# Substitutions in a minibinder against Cmr5

A leucine flanked by charged side chains marks a helical patch on Cmr5, a CRISPR type III-B/RAMP module-associated protein from Thermoproteaceae. This patch is the target of a 79-residue minibinder. All structures and outcomes here are computed predictions, and none has been verified by measurement.

Target sequence: MTSWLERALACVEQIEKVCDRDARSAFRARARQIPSDIYYVGTAYALAVLAARSSERDIFGYRDVKEGISAICSSKLSKEDRGYALYGLCLVDALRALGVKADTLGDALREAERLGDLIDAELAEYVDWLKKLAEAKFERGE

Starting binder: EVIEVPPDEYPEGAVVRVRRLPDGRYRLEVEYEGRVWVYEADDADQIALYAYLALRYIVRRLGAPNVVIVSDRLRVPVE

A model of the two together, with the target as the first chain:
């Protein structure tokens, strides 16, 4: 499996390449927020938050993370909703890379709850890289 | 049950048990320092994933020195 750093780079560099300043800033905001949600509550909660502010289709509908990022950033979603969709897409990419069943929101929620601390701990490195890379490359929004 | 002794570099202290249930599902039990993680799945690949994640957590986060694998047919790699 690709390292967590490489997977985080693939996500963030594609966002940098194809998304505008507002979408990049919105992603940065989620990259600073979601790690705490995972740590204090859990991955299932974080997935639910991401899907509620975007959609199941945006987060789970793409197998190629780069294709999904391009589609989200060329969509008519609001700035904030794009941030949630982009982050959710990258998080689901990580789940699928691990072999976790994540074809639908329901599948991902059941698996994240079942795995509990195991999946929260495994994703910690990935989401930390997403945060560090987003902070290094993207600006704070207004 | 068949017990396979791990290589010299496997840490001791964690016990992995996999067995097949009468209904054909797999049951995984991973035990370390009084904690037991229990998972069941229809698919051997899924149970192998659960074992892998549990062992990574136990070794990397909890510092387990060794793994003893107890399985009829399943081997779980340990880093």
């Amino acid at each position: 499996m690709t390292s967590w750093l490489e997977r985080a780079l693939a996500c963030v560099e594609q966002i940098e390449k194809v998304c505008d300043r507002d979408a990049r800033s919105a992603f940065r905001a989620r990259a600073r927020q979601i790690p705490s949600d995972i740590y204090y509550v859990g991955t299932a909660y974080a997935l639910a938050v991401l899907a509620a502010r975007s959609s199941e289709r945006d987060i789970f509908g793409y197998r190629d993370v780069k294709e999904g990022i391009s589609a989200i950033c060329s969509s008519k979603l609001s700035k904030e909703d794009r941030g949630y969709a982009l982050y959710g897409l990258c998080l689901v990419d990580a789940l699928r890379a691990l072999g976790v069943k994540a074809d639908t929101l329901g599948d991902a929620l059941r698996e994240a709850e079942r795995l509990g601390d195991l999946i929260d701990a495994e994703l910690a490195e990935y989401v930390d890289w997403l945060k560090k890379l987003a902070e290094a490359k993207f600006e704070r929004g207004e | 049950e068949v017990i396979e002794v791990p290589p010299d570099e496997y840490p001791e202290g964690a016990v992995v048990r996999v067995r097949r249930l009468p209904d054909g599902r797999y049951r995984l039990e991973v035990e370390y320092e009084g904690r037991v993680w229990v998972y069941e799945a229809d698919d051997a690949d899924q149970i192998a994933l659960y074992a892998y994640l549990a062992l990574r957590y136990i070794v990397r986060r909890l510092g387990a020195p060794n793994v003893v694998i107890v399985s009829d047919r399943l081997r779980v790699p340990v880093e």

The leucine is the target's Leu118, covered by binder Tyr39 from strand 5 and by Leu53 and Tyr57 from helix 1. Along that helix, binder Leu49 meets the target loop at Gly99 and Val100, Tyr50 hydrogen-bonds to target Glu111 and Arg114, and Arg56 pairs with target Glu122. Each candidate is made from the running best, initially this design, and compared with it.

## R60K

R60K scores level with the running best and is not kept. Binder Arg60, on helix 1, has no steady target contact, and lysine only grazes target Glu125. Exchanging positive side chains at this edge seems to matter little.

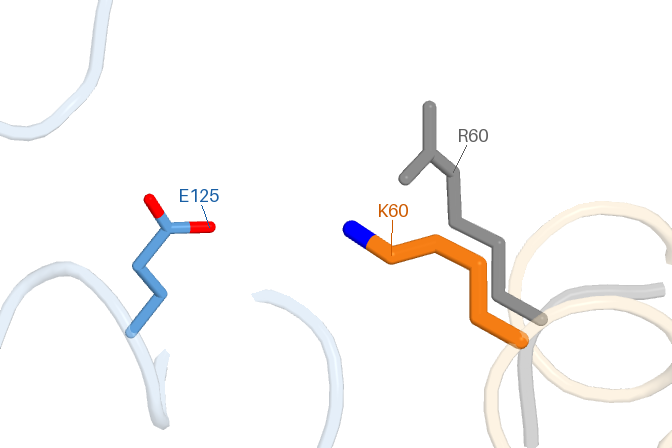
R60K beside target Glu125, with the old side chain gray, the new one orange and target residues blue. These views use one predicted model apiece and draw its polar contacts as dashes; the description keeps to bonds found in a majority of the models.

## W37L

W37L is computed to be unfavorable. Binder Trp37, on strand 5, only brushes target Leu118, yet with leucine the binder cannot be placed reliably. So light a contact does not readily explain the loss.

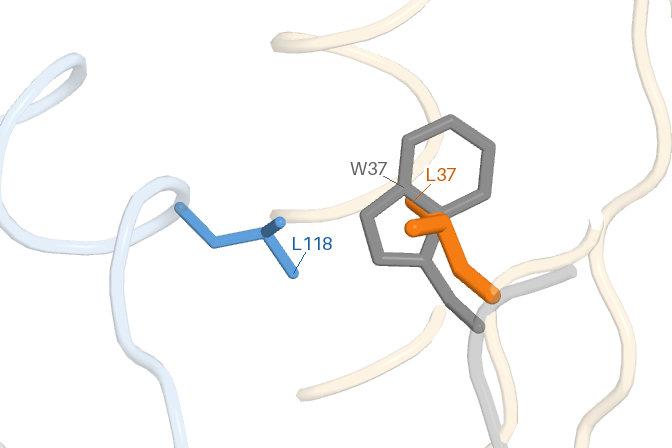
W37L with target Leu118.

## Y57R, R61N and V68S

Together, Y57R, R61N and V68S score far below the running best. On binder helix 1, Tyr57 lies against target Asp117, Leu118 and Ala121, while Arg61 hydrogen-bonds to the backbone of Ala121. Binder Val68, on strand 6, makes no lasting contact. The candidate has no dependable docked position, perhaps because this end of the helix loses its hold, but no single substitution can be blamed.

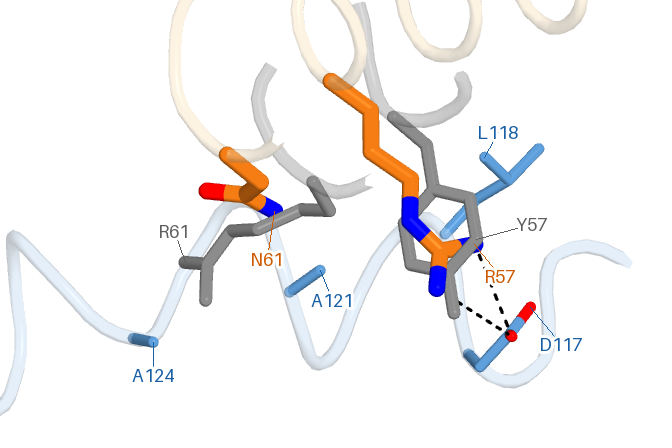
Y57R and R61N with target Asp117, Leu118, Ala121 and Ala124.

## Y39M

Y39M is expected to give a weaker binder. The binder's tyrosine rests on target Arg114 and Leu118, whereas methionine leaves the complex uncertain. A flexible chain may be a poor replacement for a flat ring against these side chains.

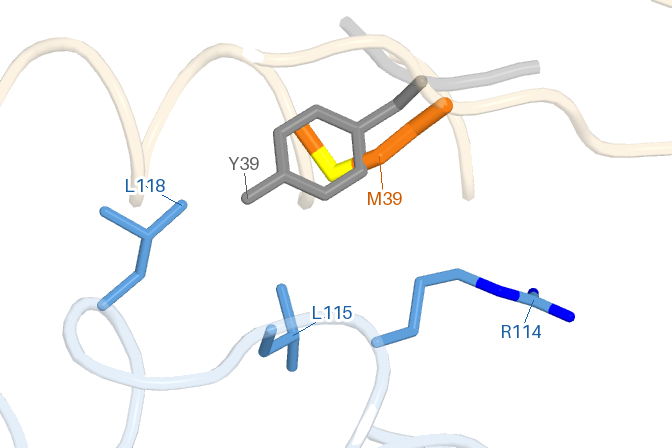
Y39M with target Arg114, Leu115 and Leu118.

## L49T

L49T is computed to be favorable and becomes the running best. Binder Leu49 touches target Gly99 and Val100; threonine stays against Gly99 and adds a hydrogen bond to its backbone. Elsewhere, binder Tyr39 gains target Leu115 and binder Leu53 gains target Leu98, though binder Tyr50 stops packing against target Arg114. A small hydroxyl-bearing residue probably suits the exposed loop backbone and lets its neighbors settle closer.

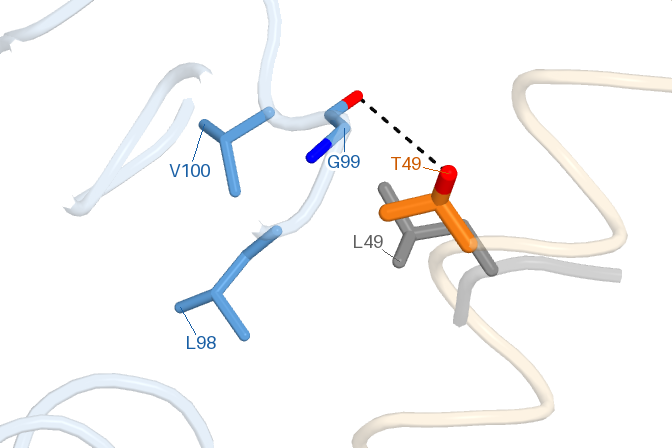
L49T with target Leu98, Gly99 and Val100.

## L53F, R56E and R61L

The candidate with L53F, R56E and R61L is expected to be a much weaker binder. In the running best, Leu53 nests among target Leu98, Leu115, Leu118 and Glu122, Arg56 forms a salt bridge with Glu122, and Arg61 holds target Ala121. No convincing complex survives these helix 1 changes. Crowding, charge repulsion and a lost hydrogen bond are all plausible causes, and they cannot be separated here.

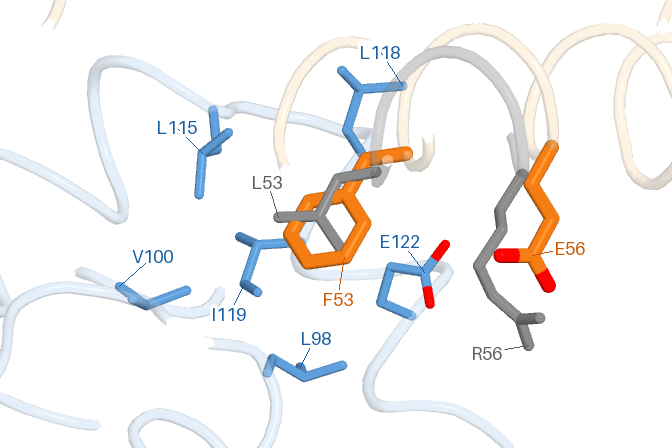
L53F and R56E with target Leu98, Val100, Leu115, Leu118, Ile119 and Glu122.

## E40D, L53Q and Y57F

E40D, L53Q and Y57F are computed to be strongly unfavorable as a set, with no trustworthy placement on the target. Binder Glu40, on strand 5, bonds to target Arg114 through its backbone, which aspartate could in principle also do. Glutamine at 53 brings an amide to the target's leucines, and phenylalanine at 57 lacks a hydroxyl. The polar mismatch is a reasonable suspect, but it is not isolated.

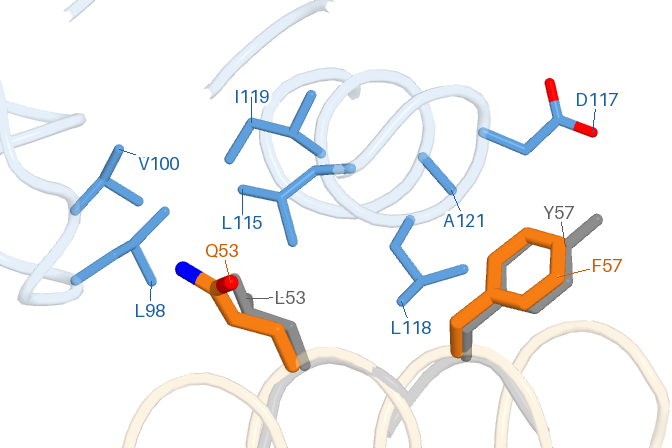
L53Q and Y57F laid onto the earlier design's pose, with target Leu98, Val100, Leu115, Asp117, Leu118, Ile119 and Ala121.

## T49N

T49N scores below the running best. The binder's asparagine keeps threonine's packing and hydrogen bond at target Gly99 and also bonds to the backbone of Leu98. These contacts do not explain the decline, although removing water from the larger amide may cost more than the added bond returns.

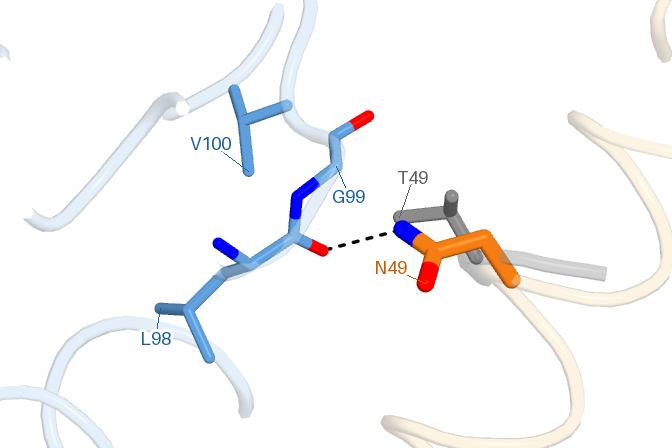
T49N with target Leu98, Gly99 and Val100.

## W37L with Thr49 present

W37L, now made alongside Thr49, is again computed to be unfavorable. Here binder Trp37 sits against target Leu118, which leucine hardly reaches. The large indole ring seems to span a gap that the shorter side chain leaves open.

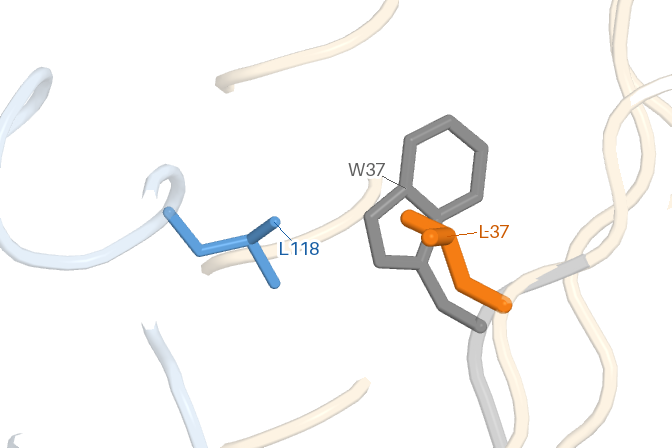
W37L beside target Leu118.

## Y57F

Y57F alone is expected to make a weaker binder. Phenylalanine preserves the contacts with target Asp117, Leu118 and Ala121, and binder Tyr50 even regains its packing against target Arg114. The contacts offer no clear cause; the hydroxyl may simply suit a partly exposed site beside an aspartate.

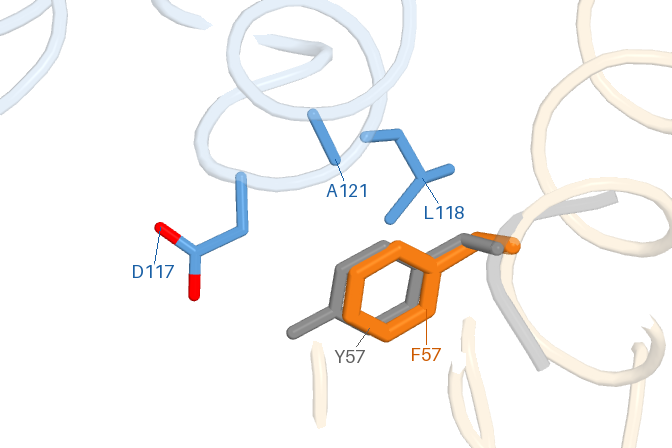
Y57F with target Asp117, Leu118 and Ala121.

## Y52F, R56K and Y57K

Combining Y52F, R56K and Y57K on helix 1 scores far below the running best and leaves the docking unresolved. Binder Tyr52 only skims target Met1 and Leu98. Lysine at 56 retains the charge that pairs with target Glu122, while lysine at 57 removes the ring over target Leu118. Losing that ring may matter most, though the effects are entangled.

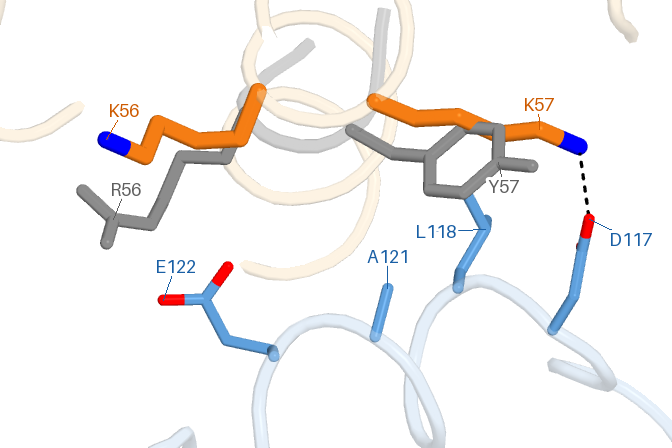
Y57K and R56K with target Asp117, Leu118, Ala121 and Glu122.

## R56L

R56L is computed to be unfavorable. Leucine still touches target Glu122 but cannot form arginine's salt bridge. Binder Leu53 also loses target Leu118, and an apparently intermittent bridge from binder Arg60 to target Glu125 disappears. This acidic edge seems to prefer a positive partner.

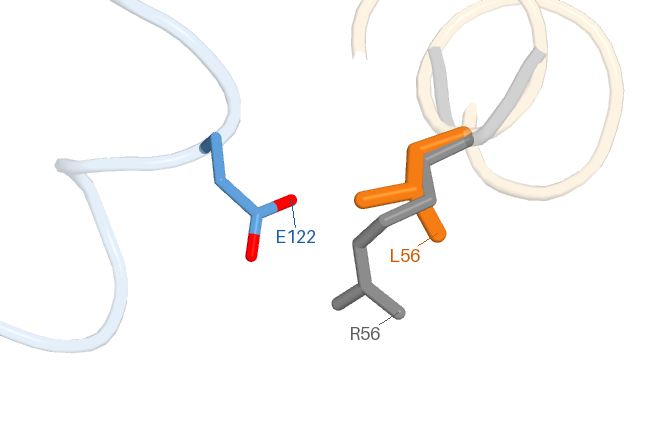
R56L with target Glu122.

## L53D

With L53D, the candidate is expected to be a far weaker binder. Binder Leu53 contacts target Leu98, Leu115, Leu118 and Glu122, and aspartate yields no reliable complex. Burying a negative charge among leucines, next to a glutamate, is probably very costly.

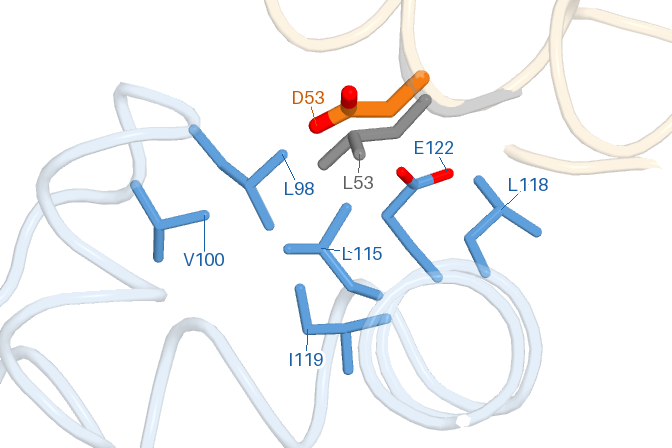
L53D laid onto the earlier design's pose, with target Leu98, Val100, Leu115, Leu118, Ile119 and Glu122.

## Y57L

Y57L scores far below the running best. The binder's ring covers target Asp117, Leu118 and Ala121, whereas leucine gives no well-defined arrangement. Since phenylalanine keeps those contacts, a flat aromatic face appears to supply something that hydrophobicity alone does not.

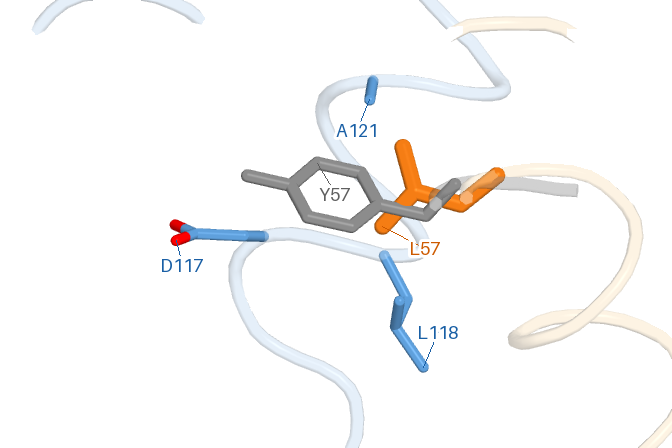
Y57L with target Asp117, Leu118 and Ala121.

## A54L

A54L, on helix 1, is computed to be unfavorable. Both alanine and leucine touch target Leu118, but with the larger residue, binder Trp37 and Leu53 lose Leu118 and binder Tyr39 loses target Leu115. The added bulk likely props the surfaces apart.

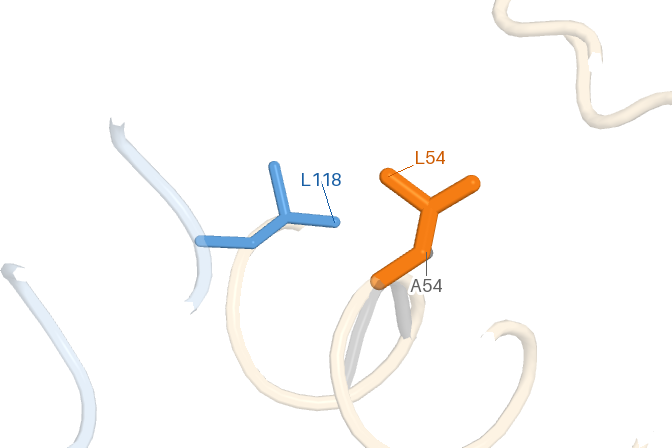
A54L with target Leu118.

## Y57W

A much weaker binder is expected from Y57W. Tyrosine's fit over target Asp117, Leu118 and Ala121 gives way to an uncertain placement. Aromatic character is evidently not enough, and the fused rings may be too broad for this spot.

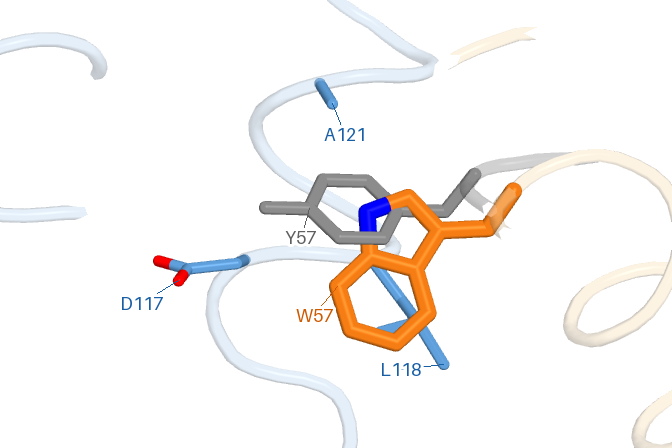
Y57W laid onto the earlier design's pose, with target Asp117, Leu118 and Ala121.

## Y10V

Y10V scores far above the running best and is carried forward with L49T. Binder position 10 lies on strand 2, where neither residue keeps contact with the target, so the interface does not explain the gain. Valine favors strands and may help the binder's own fold.

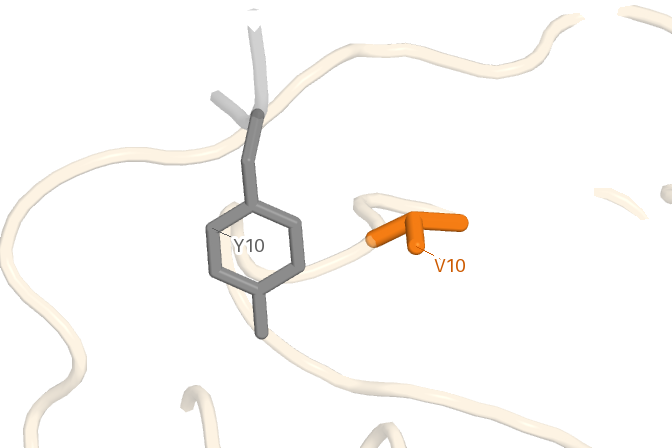
Y10V, with the old binder laid onto the new pose and no target residue near enough to draw.

## P7I, Y39F and R60K

P7I, Y39F and R60K together are computed to be favorable, and all join the running best. Binder Phe39 keeps tyrosine's contacts with target Arg114, Leu115 and Leu118, suggesting that the hydroxyl is dispensable. Binder positions 7, in a loop, and 60 have no stable target contact before or after. Binder Thr49 gains a hydrogen bond to the backbone of target Leu98, and binder Leu53 reaches target Ile119. The credit belongs to the set.

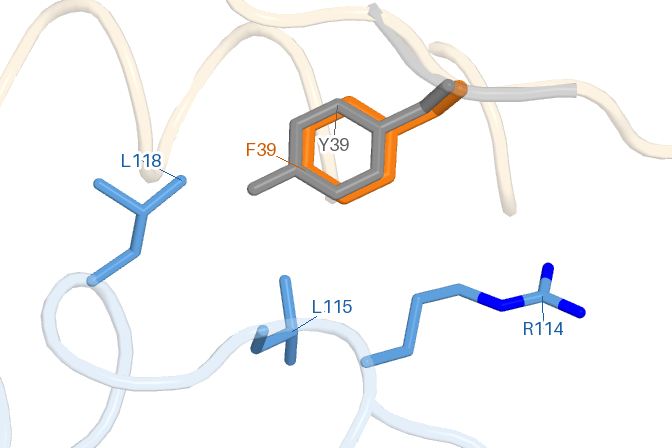
Y39F with target Arg114, Leu115 and Leu118.

## T49R

T49R scores far below the running best. Arginine keeps the bond and packing at target Gly99 but gives up threonine's bond to Leu98 and its contact with Val100. Binder Leu53 also loses target Leu98 and Ile119, suggesting that the long side chain disturbs the seating of the helix.

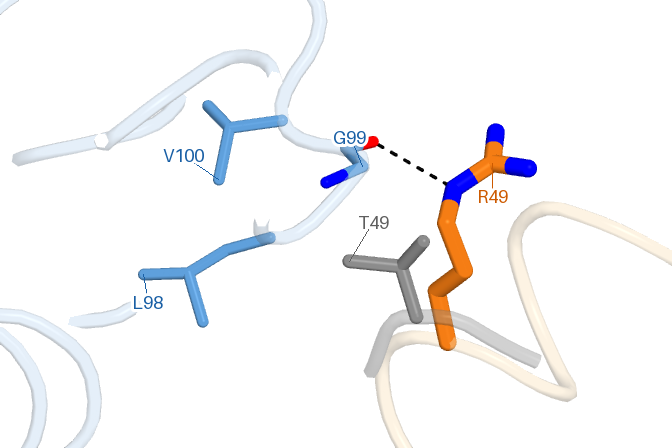
T49R with target Leu98, Gly99 and Val100.

## The resulting binder

The overall best carries P7I, Y10V, Y39F, L49T and R60K. It scores far above the start, and its interface is predicted with confidence.

Final binder: EVIEVPIDEVPEGAVVRVRRLPDGRYRLEVEYEGRVWVFEADDADQIATYAYLALRYIVKRLGAPNVVIVSDRLRVPVE

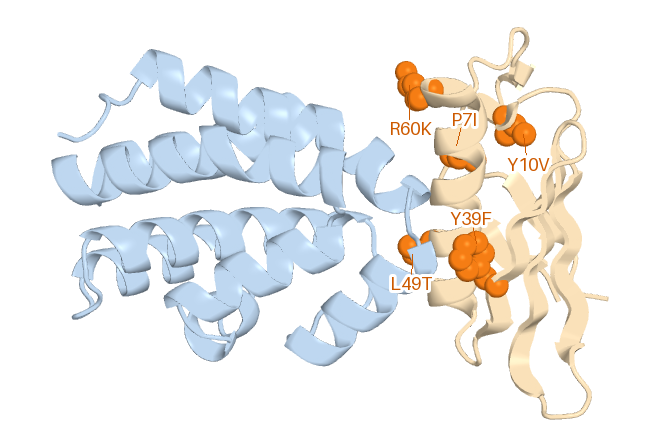
The final complex, with the target pale blue, the binder pale orange and side chains that differ from the start as orange spheres.

## What Cmr5 wants from a binder

The predictions favor a closely fitted hydrophobic center. Binder Leu53 sits among target Leu98, Leu115 and Ile119, while binder Trp37, an aromatic ring at 39 and Tyr57 surround target Leu118. Tyrosine outperforms every alternative tried at 57, and a small alanine at 54 appears to leave room for this packing.

Around that center, they favor threonine at binder position 49 for the backbone of target Leu98 and Gly99, and arginine at 56 for target Glu122. The modelled interface also retains hydrogen bonds from binder Tyr50 to target Glu111 and Arg114, and from the backbone of binder Glu40 to Arg114. Away from the target, valine is strongly preferred to tyrosine at binder position 10.

The predictions argue against a negative charge at binder position 53, longer polar side chains at 49, extra bulk at 54, loss of the positive charge at 56, and non-aromatic replacements for the rings at 37, 39 and 57.